# Fitting a nanobody to the side of a glutaredoxin

An exposed beta strand poses an awkward chemical problem. Its backbone can hydrogen-bond with water, so a binder has to replace that water with well-aligned partners while accommodating the polar, charged and greasy side chains nearby. Our site on a bacterial glutaredoxin combines such a strand with neighbouring loops and part of a helix, and our binder is a 126-residue nanobody. Every structure here is predicted, and every verdict on binding is computed from those models rather than measured.

Target sequence: MAKVEIYTKAYCPYCMRAVMLLRQKQVAYNEYRIDQQPELRPQMLERANGGSTVPQIFINDQHIGGCDEMMALEARGELDPLLA

Starting nanobody: QVQLVESGGGLVQPGGSLRLSCVASGFTDSPSIRASMGWFRQAPGKEREGLSRINLNNPSYTSYSDSVKGRFTISRDNAKNTVYLQMNSLKPEDTAVYYCARSDFDFAPPSLYRYWGQGTQVTVSS

Modelled complex:
């Protein structure tokens, strides 16, 4: 089972869309709310190589990108193998 | 070593209320824990049904199944490793063994809840 981590904040439609896909796929995940713990934003920036927007998604410690990047993987049939 | 123990079950009349407790022990929780707990139930001859869940790192994150939404409330006592299920407006169809369970993730589907209690019987009968 892949380790899935997602950085999010409140009032973030792309975050909600990404989380909805993970839940639809029956994936366990950990959610890091950068609006609730200020130390999480610099952590995200470091892991995402300067990516400053939410969501930021990591699968088995590899940076996938944001919502658009994850949706693109899904559309190509490449997300399920990463989540296995 | 790790254990979940439910209590608070019993016999109650329709329309009544019960509060279930789930005491967790043996878990090494820290301020950075990644865990969620949930309540499930199973009636004779039926599949186990997920009722509610709560994120232990962010307890305002709760969810409910349609069958219990508005009647049941999940909550947590952060000081005591205890999760509660307040059950109001109980109906005969709520009769079941109620289980508390815990996962090692902020969110997990039911199949990934690793730790389970032994269950407590709730019977709603006139």
């Amino acid at each position: 089972m892949a380790k899935v981590e997602i950085y999010t904040k409140a009032y973030c439609p792309y975050c909600m869309r990404a989380v909805m896909l993970l839940r639809q796929k029956q994936v366990a995940y950990n959610e890091y709310r950068i609006d609730q713990q200020p130390e999480l934003r610099p952590q995200m920036l470091e892991r995402a190589n300067g990516g400053s927007t939410v969501p930021q998604i990591f699968i088995n410690d590899q940076h996938i990108g944001g919502c658009d990047e994850m949706m693109a993987l899904e559309a190509r049939g490449e997300l399920d193998p990463l989540l296995a | 070593q790790v254990q979940l123990v439910e209590s608070g079950g019993g016999l109650v009349q329709p329309g009544g209320s019960l509060r279930l407790s789930c005491v967790a022990s043996g878990f090494t929780d820290s301020p950075s824990i990644r865990a969620s707990m949930g309540w499930f139930r199973q009636a004779p001859g039926k599949e186990r049904e997920g009722l509610s869940r709560i994120n232990l790192n962010n307890p305002s994150y709760t969810s409910y199944s349609d069958s219990v939404k508005g009647r049941f409330t999940i909550s947590r006592d952060n000081a005591k490793n205890t999760v509660y299920l307040q059950m109001n407006s109980l109906k005969p169809e709520d009769t079941a063994v109620y289980y508390c369970a815990r996962s090692d993730f902020d969110f997990a589907p039911p199949s990934l809840y690793r730790y389970w209690g032994q269950g407590t019987q709730v019977t709603v009968s006139s």

Numbering runs sequentially along each chain, not by an antibody scheme. The nanobody's CDR3 loop lies along target residues A28 to E31, with support from CDR1 and CDR2. All mutations are in the nanobody, and each variant is built from the current lead, initially the starting design.

1. F to N at position 105 and D to M at position 106 give an estimated affinity far below the current lead's. In the lead, F105 rests on target A28, while D106 hydrogen-bonds with target Y29, N30 and E31. The variant has no reliable placement, perhaps because it gives up both a greasy contact and a polar side chain.

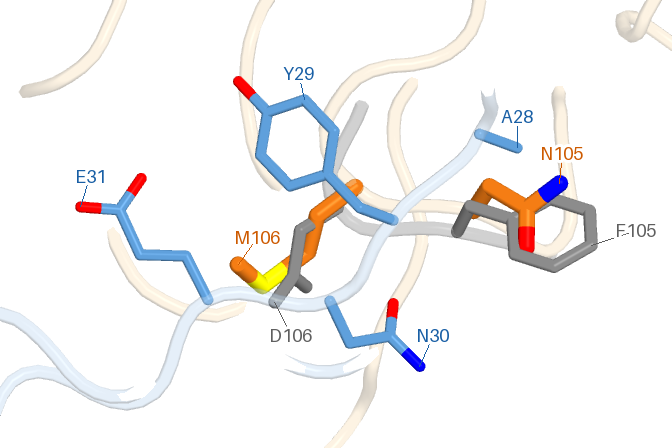
F to N at position 105 and D to M at position 106, overlaid on the earlier pose near target A28 to E31, with old side chains gray, new ones orange and target residues blue. These views use one predicted model apiece and draw its polar contacts as dashes; a bond that most other predictions lack is treated as absent in the text.

2. With F to Y at position 107 and A to P at position 108, the variant is predicted to bind far more weakly. F107 lies against target R23 and Y29 and pairs with the Y29 backbone, while A108 only grazes target A28. No convincing complex emerges. Proline may distort the neighbouring backbone pairing, but its effect is not isolated.

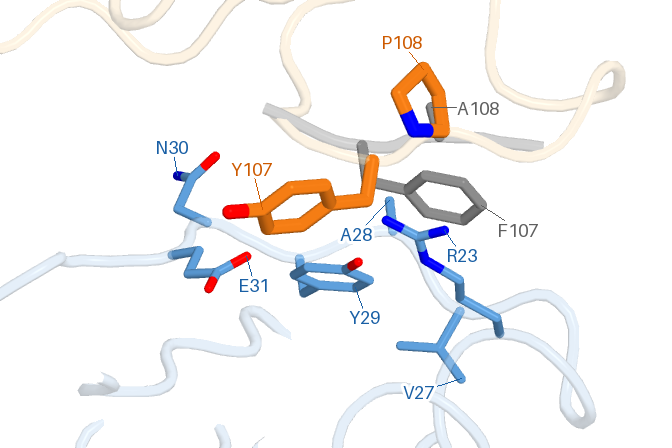
F to Y at position 107 and A to P at position 108, overlaid on the earlier pose near target R23, A28 and Y29.

3. After F to M at position 105 and L to Y at position 112, binding is expected to decrease. M105 keeps the contact with target A28 and adds Y29 and N30, while Y112 keeps target M1 and adds A28. Touching more residues need not mean fitting better, and these contacts do not explain the loss.

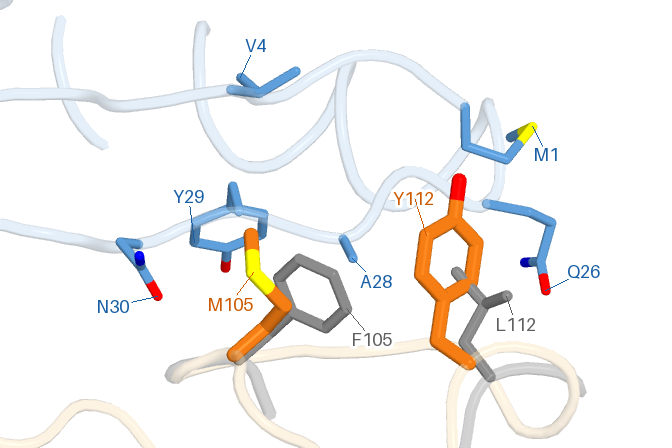
F to M at position 105 and L to Y at position 112, with target M1, A28, Y29 and N30.

4. Changing D to N at position 106 and F to Y at position 107 is predicted to be very detrimental. Both original residues pair with the backbone of target Y29, and the variant cannot be placed with confidence. Losing aspartate's charge could matter, though there are no dependable new contacts to check.

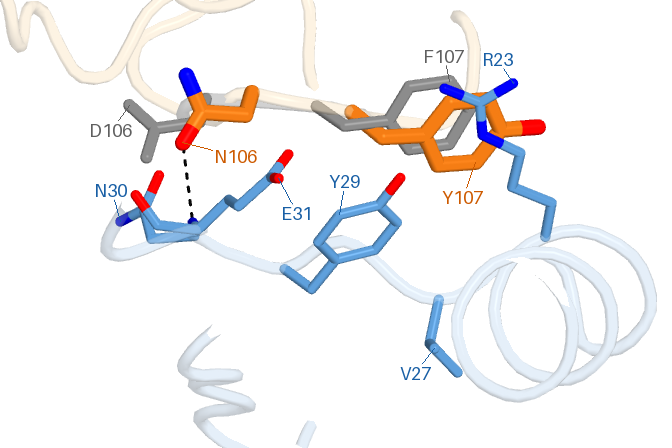
D to N at position 106 and F to Y at position 107, with target R23 and Y29 to E31.

5. For F to E at position 107 and P to S at position 109, modelled binding is far weaker than the lead's. The variant removes the ring lying against target R23 and Y29 and the proline resting on target Q26 and A28. Its position is uncertain, and polar replacements plausibly cover this surface less well.

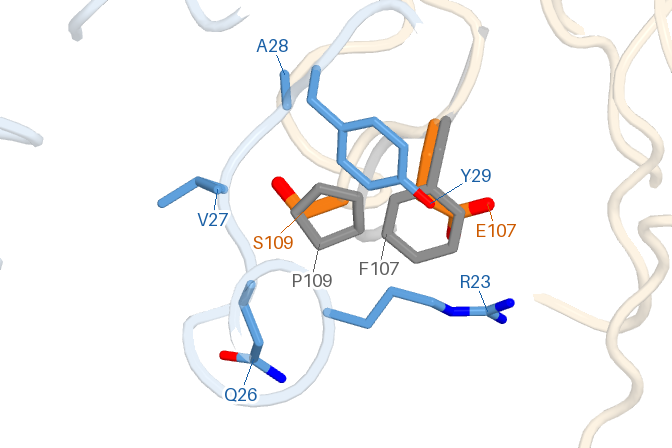
F to E at position 107 and P to S at position 109, with target R23, Q26, A28 and Y29.

6. R to K at position 34 and D to S at position 104 give a much lower estimated affinity. R34 lies against target N30 and Y32 and hydrogen-bonds to the E31 backbone, whereas D104 merely brushes target N30. No trustworthy pose results. Lysine keeps the charge but may be a poor substitute for arginine's flat, hydrogen-bonding tip.

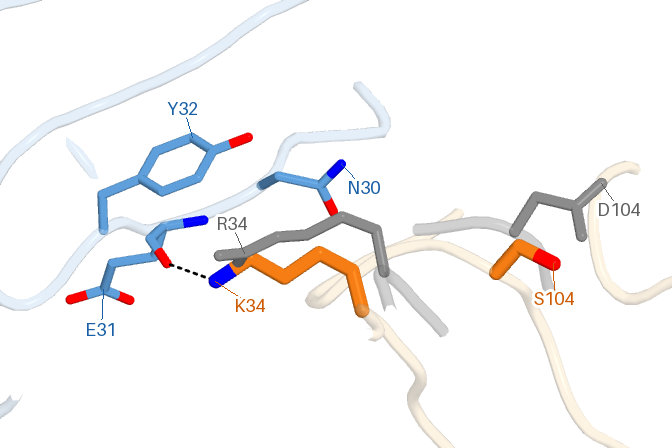
R to K at position 34 and D to S at position 104, with target N30, E31 and Y32.

7. With N to T at position 58 and F to R at position 107, the variant is computed to bind far more weakly. N58 had hydrogen-bonded to target Q36, and F107 had leaned on target R23 and Y29. An arginine there might repel R23, but the variant's placement is too uncertain to tell.

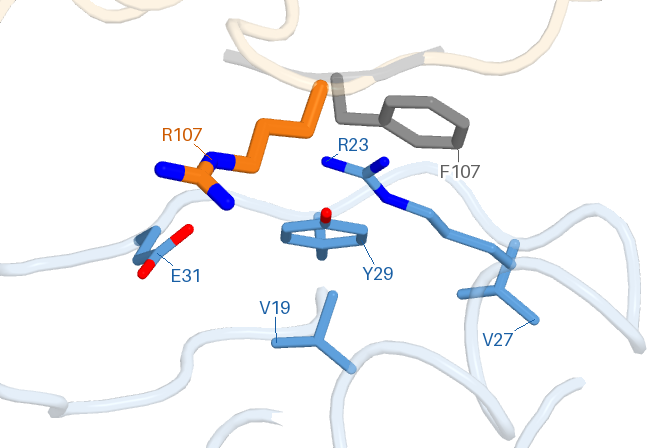
F to R at position 107, overlaid on the earlier pose near target R23, Y29 and E31.

8. After F to Y at position 107 and L to H at position 112, binding is expected to increase. Y107 preserves the packing against target R23 and Y29, along with the backbone pairing. H112 keeps target M1 and also reaches A28. Tyrosine may suit this partly polar patch by keeping the ring and adding a hydroxyl, but neither mutation can claim the gain alone. Both carry forward into the new lead.

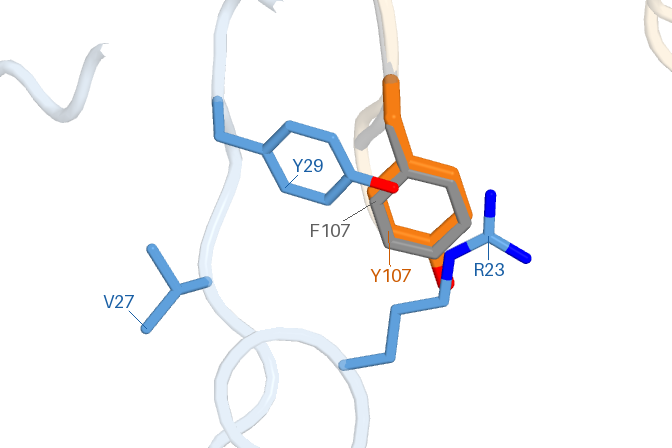
F to Y at position 107, with target R23, V27 and Y29.

9. Changing S to D at position 32 and P to R at position 109 is predicted to harm binding greatly. S32 has no lasting target contact, while P109 now nestles against target Q26, V27 and A28. The variant finds no clear pose. Losing the compact proline is the likelier cause, though that is an inference.

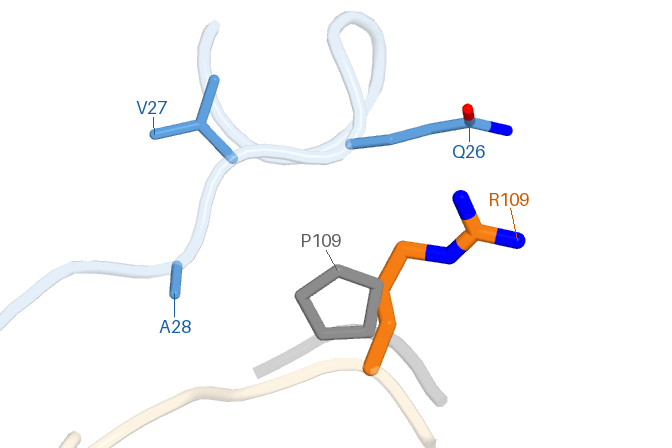
P to R at position 109, with target Q26, V27 and A28.

10. For D to N at position 106 and P to R at position 109, modelled binding is far weaker than the lead's. The original residues hold adjoining stretches of the target, Y29 to E31 and Q26 to A28. The variant has no dependable placement, possibly because CDR3 becomes both more positive and less rigid.

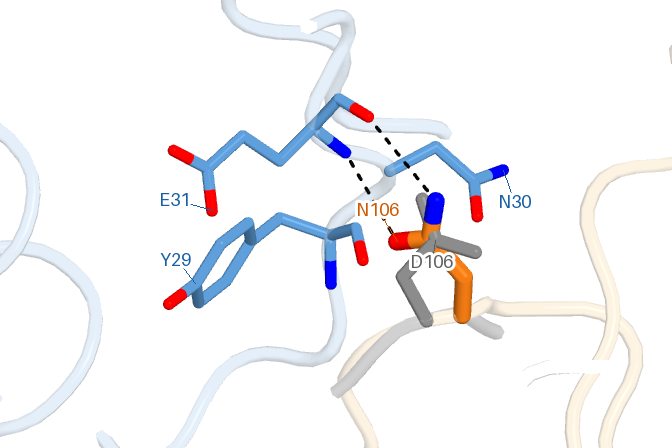
D to N at position 106, with target Y29, N30 and E31.

11. R to W at position 34 and P to T at position 109 put the estimated affinity far below the lead's. Bulky tryptophan may be unable to reproduce R34's hydrogen bond to the target E31 backbone, and threonine lacks the ring that meets target Q26 to A28. The new contacts cannot be assigned reliably.

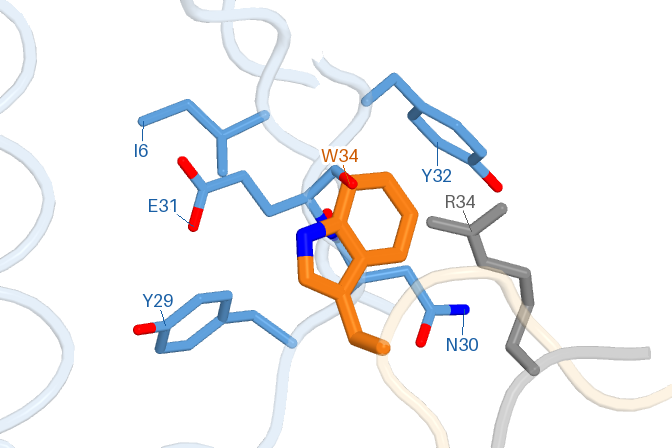
R to W at position 34, overlaid on the earlier pose near target N30, E31 and Y32.

12. With A to R at position 108 and P to R at position 109, the variant is predicted to bind much more weakly. Small residues beside target A28 become long, positively charged ones, and no credible complex results. Crowding or a looser loop could be responsible.

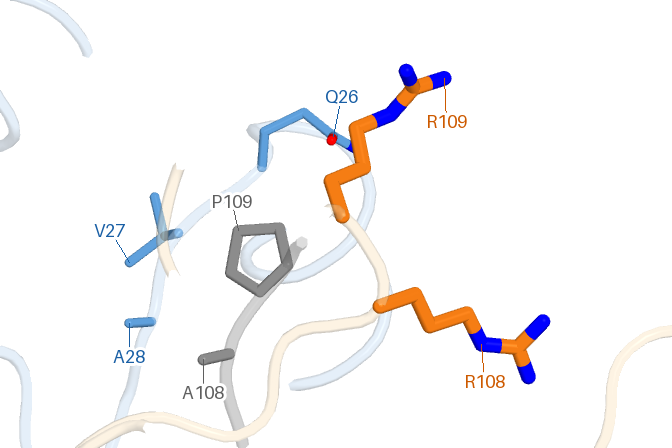
A to R at position 108 and P to R at position 109, overlaid on the earlier pose near target Q26 to A28.

13. After Y to D at position 61 and H to L at position 112, binding is expected to rise sharply. Y61 had hydrogen-bonded to target R33. D61 instead forms a salt bridge with target R23, which also gains a hydrogen bond from nanobody S63. The restored L112 only skims target M1 and A28, where histidine had packed. The bonds to R23 probably outweigh D61's closeness to the negative target E31, although the mutations are not tested separately. This variant becomes the current lead.

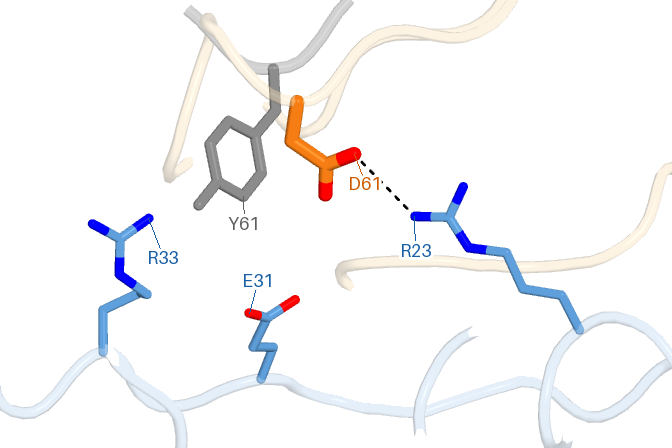
Y to D at position 61, with target R23, E31 and R33.

14. Changing R to G at position 53 and D to Y at position 61 is predicted to be strongly detrimental. Glycine removes a positive charge near target R23 and makes no stable contact itself. Y61 returns to target R33, but the salt bridge and S63's hydrogen bond to R23 disappear. Any relief from repulsion seems too small to compensate.

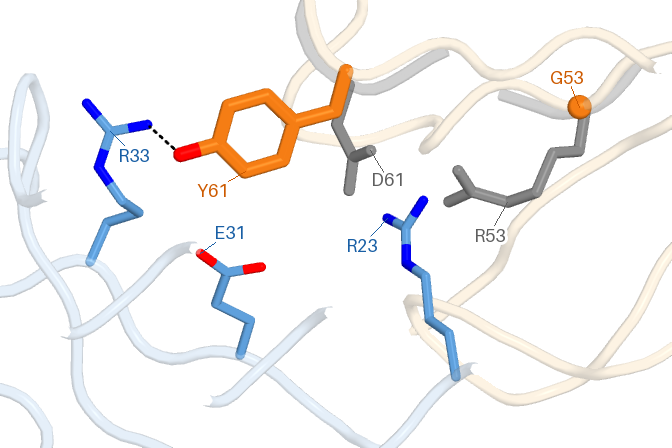
R to G at position 53 and D to Y at position 61, with target R23, E31 and R33.

15. For R to S at position 53 and D to R at position 61, computed binding is far weaker than the lead's. Serine removes a like charge near target R23, but arginine replaces R23's salt-bridge partner with another positive group. That reversal is a plausible cause, though the variant's pose is unresolved.

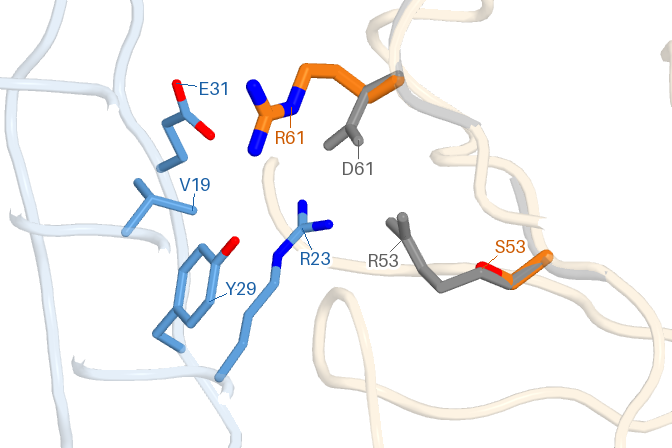
R to S at position 53 and D to R at position 61, overlaid on the earlier pose near target R23 and E31.

16. R to L at position 53 and D to N at position 106 give a much lower estimated affinity. L53 makes no persistent contact, and N106 keeps aspartate's contacts with target Y29 to E31. Elsewhere, S32 gains a hydrogen bond to target Q37, but S63 loses target R23 and P109 loses target V27. This suggests a subtle shift across the interface, which either mutation could cause.

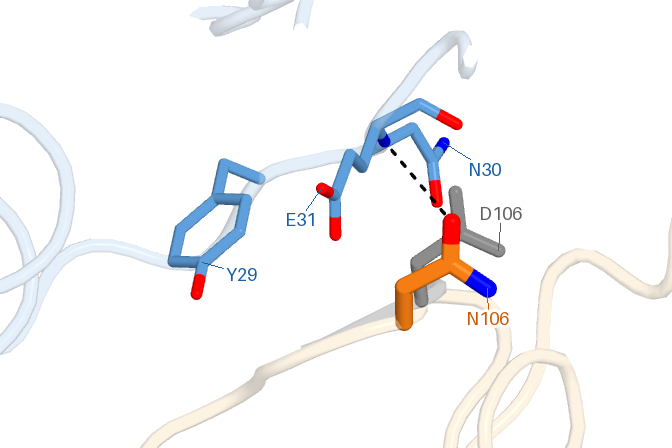
D to N at position 106, with target Y29, N30 and E31.

The best design overall is variant 13, predicted to bind far better than the start. It carries Y to D at position 61 and F to Y at position 107, with position 112 back to leucine.

Final nanobody: QVQLVESGGGLVQPGGSLRLSCVASGFTDSPSIRASMGWFRQAPGKEREGLSRINLNNPSDTSYSDSVKGRFTISRDNAKNTVYLQMNSLKPEDTAVYYCARSDFDYAPPSLYRYWGQGTQVTVSS

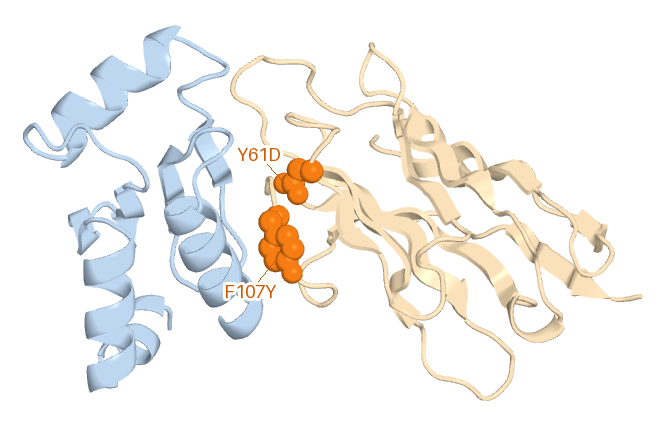
The final complex, with the target pale blue, the nanobody pale orange and the mutated side chains D61 and Y107 as orange spheres.

The predictions favor a binder whose positions 106 and 107 pair with the backbone of target Y29, with aspartate at 106 and an aromatic ring at 107 against target R23 and Y29. Alongside these, they favor phenylalanine at 105 on target A28, compact proline at 109 on target Q26 to A28, and arginine at 34 reaching the target E31 backbone. Target R23 appears best served by aspartate at 61, supported by serine at 63.

They argue against charged residues at 107, replacing P109 or R34, and removing the negative charge at 61 or 106. Even replacing R53, despite its apparent repulsion with target R23, never accompanies a predicted gain. Because every mutation comes paired with another, these preferences remain inferences about the individual positions.